Mutating a minibinder against a YCII-related domain-containing protein

The target is a YCII-related domain-containing protein from Steroidobacter agaridevorans.

Target sequence: MTKTLIATTGLVTSARNEARASDCGRTVSGPTWLVVYSPGERWLEGKPLSEQPLRAHGMYMLSLYREGVLRWAGGYGDDSGGAAAFTAPNATIAQQIVERDPAVKDAIFTFVLRQWNLVDWAAVDKRSTGAPRV

Starting binder sequence: SSEEEEEIEEEVEEMMEEFEEAFKKGASFEPIRETLKKAGLSEDELKYLEQFYKAARKEEDEEIKADARDLLFDLIRSALKKAMQAQAQQ

Every structure and every verdict on binding here comes from a computed prediction, and none from measurement.

The first trial mutates the binder with Glu45→Leu + Ala55→Gln, and it comes out far behind the starting design in the prediction. Glu45 lies against the target's Pro89 and hydrogen bonds to its Asn90, while Ala55 touches target Glu67. The mutant cannot be placed on the target with confidence, so there are no new contacts to read. A leucine side chain cannot hydrogen bond, which may matter, but either mutation could be responsible. The starting design remains the incumbent, the best so far.

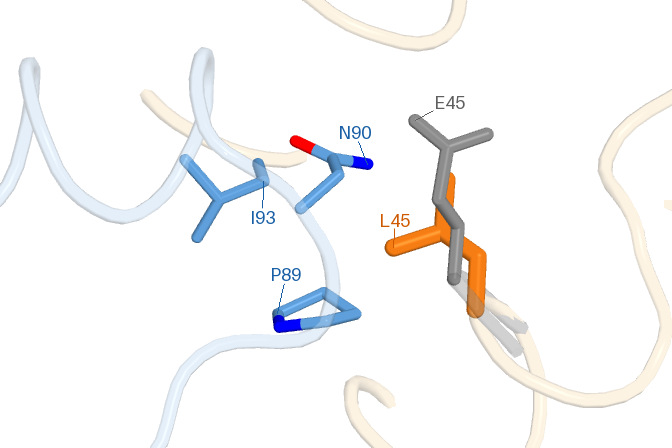
Binder Glu45→Leu near target Pro89, Asn90 and Ile93, with the old side chain in gray, the new one in orange and target residues in blue. Only one of the repeated predictions is pictured each time, with dashes for its possible hydrogen bonds; the text follows the consensus of the predictions, so the two can differ.

Leu71→Lys, in the binder's fourth helix, is predicted to destabilize the complex severely. The leucine rests against target Arg100, and with lysine there is again no reliable binding pose. Putting a positive charge beside an arginine is a plausible cause.

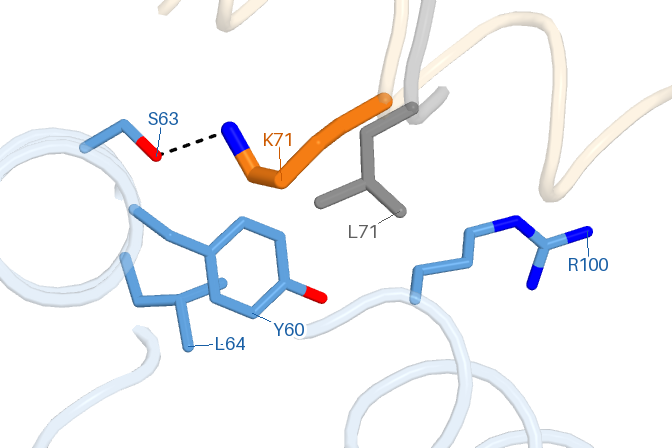
Binder Leu71→Lys with target Tyr60, Ser63, Leu64 and Arg100.

At the same position, Leu71→Trp comes out behind in the prediction. The indole trades the Arg100 contact for a hydrogen bond to target Tyr60 and packing against Tyr60, Leu64, Glu67 and Ile97. Elsewhere, though, binder Gln51 loses a hydrogen bond to target Ser29, binder Ala56 loses one to target Glu67, and binder Glu59 loses its salt bridge to target Arg66. The big ring seems to make room for itself at the expense of the surrounding interface.

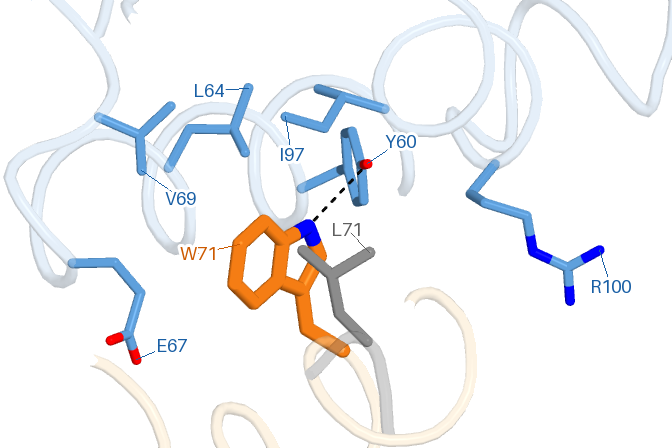
Binder Leu71→Trp with target Tyr60, Leu64, Glu67, Val69, Ile97 and Arg100.

Ala55→Arg + Glu59→Met is predicted to stabilize the complex, and the pair becomes the incumbent. From the binder's third helix, Arg55 reaches the backbone of target Arg26 and Glu67 and hydrogen bonds to both, which alanine's methyl group cannot do. In the following loop, Glu59 has its salt bridge to target Arg66 but also sits close to the like charge of Glu67. Methionine gives up both and simply packs against Glu67. The added bonds and the relief of repulsion could each help, and this trial cannot separate them.

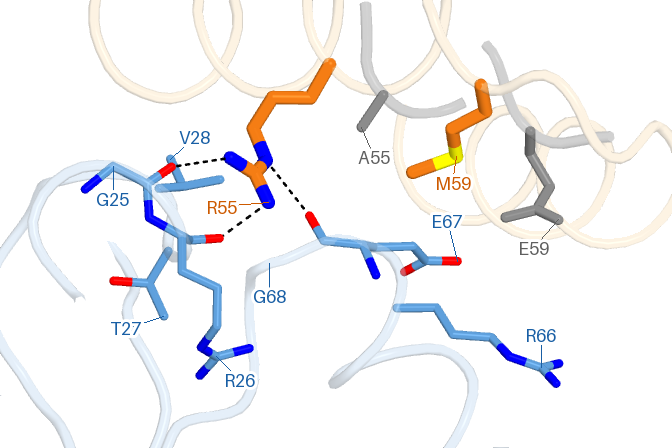
Binder Ala55→Arg + Glu59→Met with target Arg26, Val28, Arg66, Glu67 and Gly68.

With Tyr48→Phe + Asp74→Leu, the design falls far behind the incumbent in the prediction. Phe48 still lies against target Val28, Ala88 and Pro89, and now Val69, but it lacks the hydroxyl that bonds to the backbone of Thr87. Leu74 still touches target Arg100 but cannot form aspartate's salt bridge. Both mutations keep packing while removing a polar link, which suggests that at least one of those links is important.

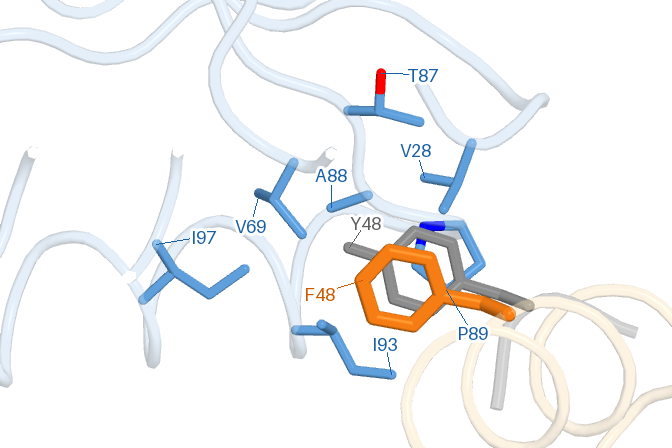
Binder Tyr48→Phe with target Val28, Val69, Thr87, Ala88 and Pro89.

Leu71→Phe + Leu75→Ala leaves predicted stability about where it is, so the incumbent stays. Phe71 leaves target Arg100 and settles against Leu64, Glu67, Val69 and Ile97. Meanwhile Ala75 only grazes target Ile93 and Gln96, where the leucine packs against Ile93 and Ile97. Hydrophobic contact gained at one position may be offsetting what is lost a helical turn away.

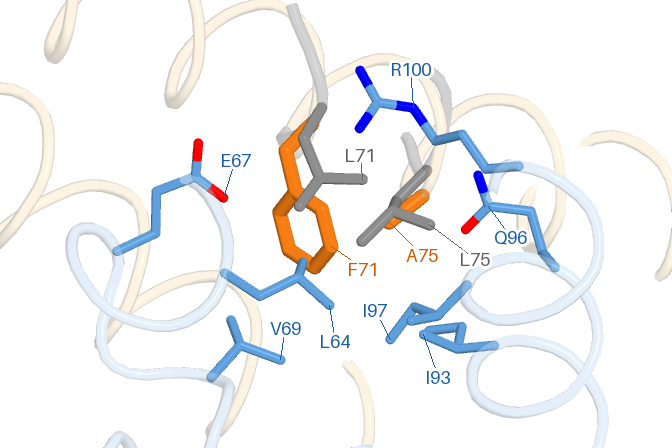
Binder Leu71→Phe + Leu75→Ala with target Leu64, Glu67, Val69, Ile93, Gln96 and Ile97.

Next, Glu63→Pro + Asp70→Glu is predicted to destabilize the complex. Binder position 63 has no consistent contact with the target before or after, and either acid at 70 just brushes target Arg100. The contacts do not explain the loss, although proline could be disturbing the binder's fourth helix.

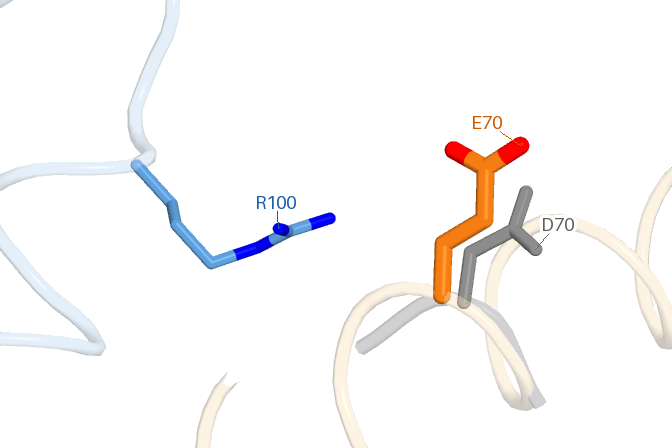
Binder Asp70→Glu beside target Arg100.

The prediction puts Phe52→Glu + Asp74→Gly a long way behind. In the incumbent, Phe52 packs against target Glu67 and Val69, whereas Glu52 loses Val69 and brings a negative charge up to Glu67. Gly74 gives up the salt bridge to target Arg100 and hardly reaches that residue, and glycine is also a poor helix former. Either mutation could account for the drop.

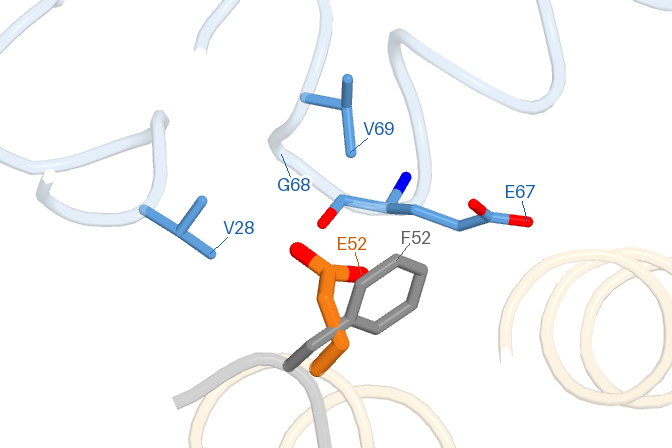
Binder Phe52→Glu with target Val28, Glu67, Gly68 and Val69.

Glu45→Met on its own is predicted to destabilize the complex sharply. Methionine packs against target Pro89 and Ile93, but the hydrogen bond to Asn90 goes, as does binder Lys82's packing against target Thr92. Together with the first trial, this suggests that hydrophobic contact here is a poor substitute for a polar partner to Asn90.

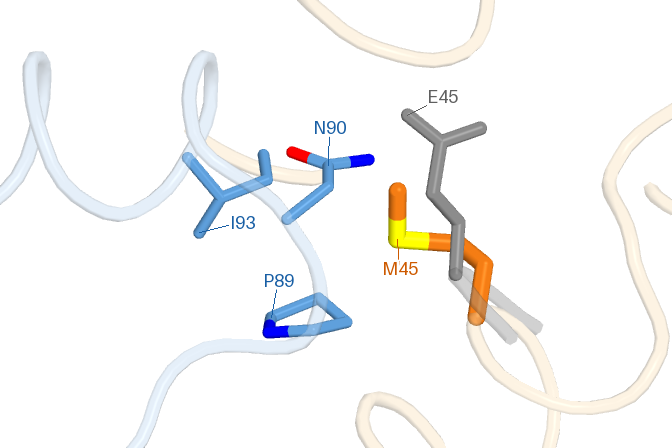
Binder Glu45→Met with target Pro89, Asn90 and Ile93.

Asp74→Glu comes out behind in the prediction. Glutamate keeps both the packing and the salt bridge with target Arg100, yet binder Arg55 loses its hydrogen bond to the backbone of target Glu67. The local contacts offer no explanation, but the extra methylene may shift how the binder sits.

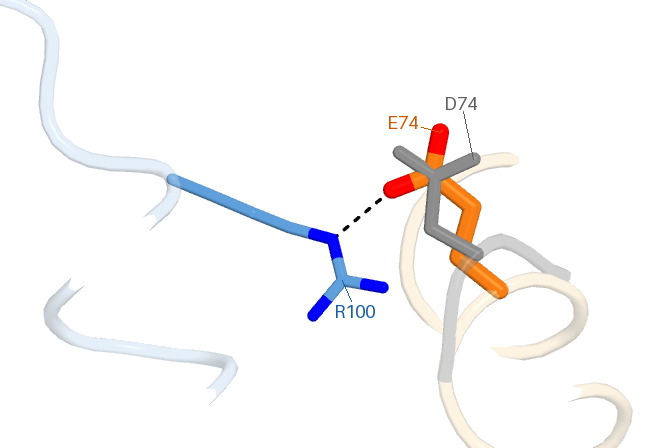
Binder Asp74→Glu beside target Arg100.

Ser78→Val comes out ahead in the prediction and is carried forward. Both side chains lie against target Gln96, and with valine present, binder Leu75 packs against Gln96 too. Valine's two methyl groups probably make a snugger nonpolar surface for the carbon portion of the glutamine.

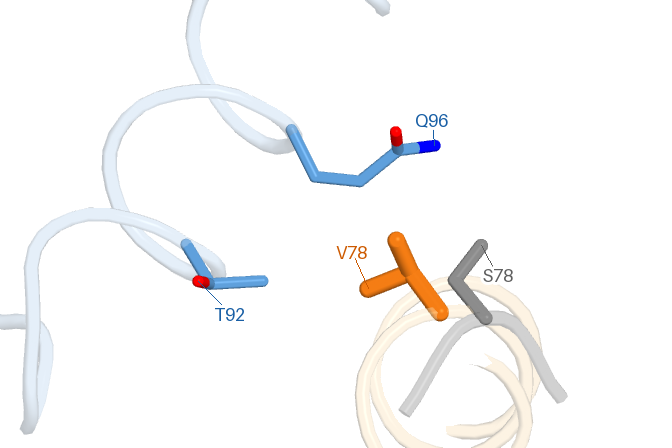
Binder Ser78→Val with target Thr92 and Gln96.

For Ala68→Tyr, the prediction is a large destabilization of the complex. Ala68 sits against target Glu67, close enough for a backbone hydrogen bond. Tyrosine touches both Arg66 and Glu67 but loses that bond, while binder Gln51 comes away from target Ser29 and binder Met59 from Glu67. The ring probably wedges apart surfaces that alanine lets meet.

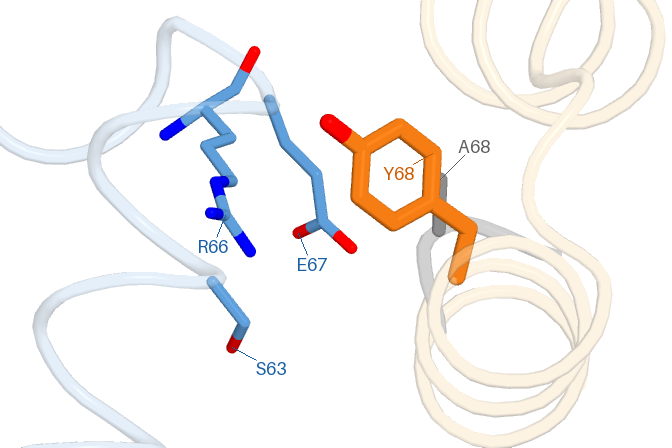
Binder Ala68→Tyr with target Ser63, Arg66 and Glu67.

Phe52→Val + Leu71→Asn is predicted to stabilize the complex and takes over as the incumbent. Val52 packs against target Val28 in place of Glu67 and Val69. Leu71 only packs against target Glu67 and Arg100, whereas Asn71 hydrogen bonds to both and to Ser63. A small amide that both donates and accepts hydrogen bonds seems well suited to these mixed polar neighbors. Binder Arg55 also gains contact with target Val28 and Gly68, although it and binder Ala68 lose their hydrogen bonds to Glu67. Neither mutation is tested alone, so the credit belongs to the pair.

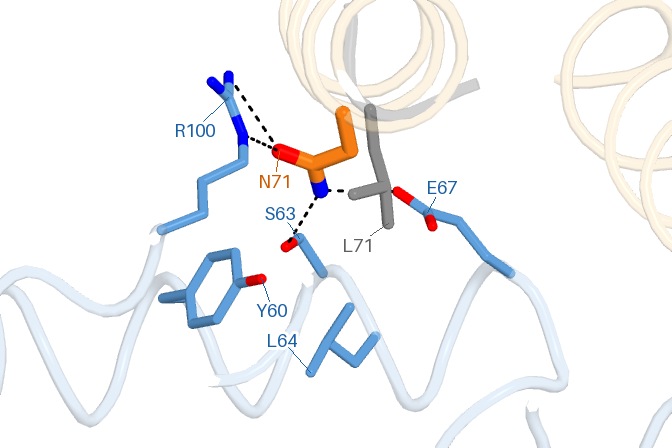
Binder Leu71→Asn with target Tyr60, Ser63, Leu64, Glu67 and Arg100.

Ala68→Gln lands far behind in the prediction. Glutamine touches target Glu67 just as alanine does, but binder Val52 loses target Val28, and binder Met59 loses both Arg66 and Glu67. Since an aromatic ring and a flexible amide both fare badly here, size is the likely problem.

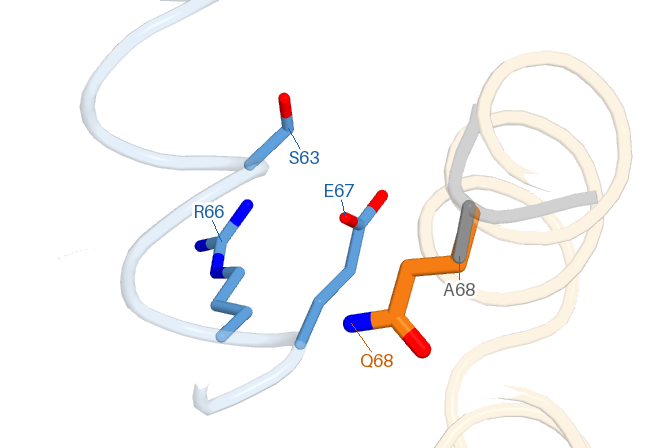
Binder Ala68→Gln with target Ser63, Arg66 and Glu67.

Asp67→Ala + Ala79→Ser is predicted to destabilize the complex heavily. Binder Asp67 makes only glancing contact with target Glu67, its replacement does the same with Ser63, and position 79 skims target Ile93 either way. These contacts explain little. However, binder Asn71 loses its hydrogen bond to Ser63 and its packing against Glu67, so the effect may be indirect.

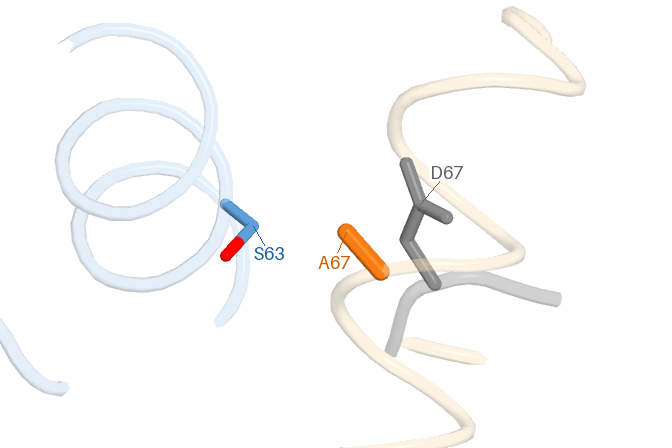
Binder Asp67→Ala beside target Ser63.

Val52→Ile comes out roughly level in the prediction, and the incumbent is kept. Isoleucine touches target Val69 instead of Val28, while binder Gln51 loses packing against target Ser29 and binder Arg55 against Gly68. The site appears to accept either branched hydrophobic side chain.

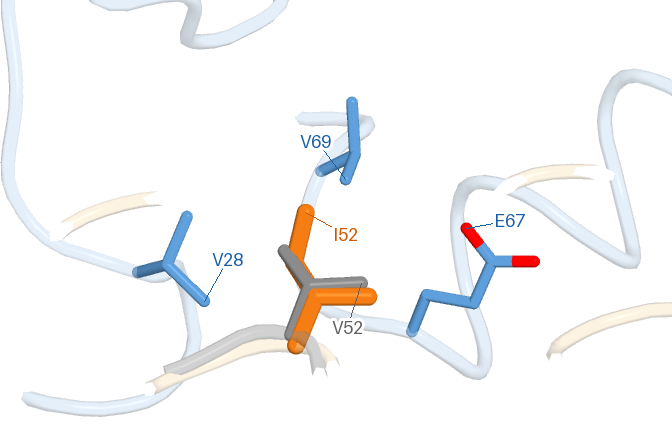
Binder Val52→Ile with target Val28, Glu67 and Val69.

The best design overall carries Phe52→Val + Ala55→Arg + Glu59→Met + Leu71→Asn + Ser78→Val. It comes out far ahead of the starting design in the prediction, and its interface is modelled with confidence.

Final binder sequence: SSEEEEEIEEEVEEMMEEFEEAFKKGASFEPIRETLKKAGLSEDELKYLEQVYKRARKMEDEEIKADARDNLFDLIRVALKKAMQAQAQQ

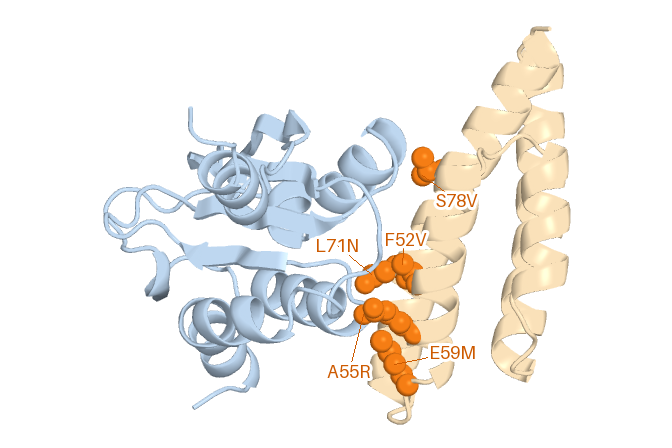
The final complex, with the target in pale blue, the binder in pale orange and side chains that differ from the start as orange spheres.

Against this target, the predictions favor a binder that combines compact hydrophobic packing with well-placed polar groups. On the binder's third helix, that means Glu45 bonding to target Asn90, Tyr48 and Gln51 reaching the target backbone at Thr87 and Ser29, valine or isoleucine at 52, and Arg55 bonding to the backbone of target Arg26. Neutral Met59 follows in the loop, against target Arg66 and Glu67. On the fourth helix, they favor a small Ala68 against target Glu67, Asn71 linking Ser63, Glu67 and Arg100, and the short acid Asp74 paired with Arg100. Leu75 and Val78 cover the target's helix around Ile93, Gln96 and Ile97, and Lys82 bonds to Thr92. Several of these preferences rest on paired mutations, and Gln51 and Lys82 are never varied.

The predictions argue against bulk at binder position 68, lysine or tryptophan at 71, a hydrophobic residue at 45, replacing Asp74 and, more tentatively, an acid facing target Glu67. A side chain that touches more of the target can still lower predicted stability, so check what the rest of the interface gives up to accommodate it.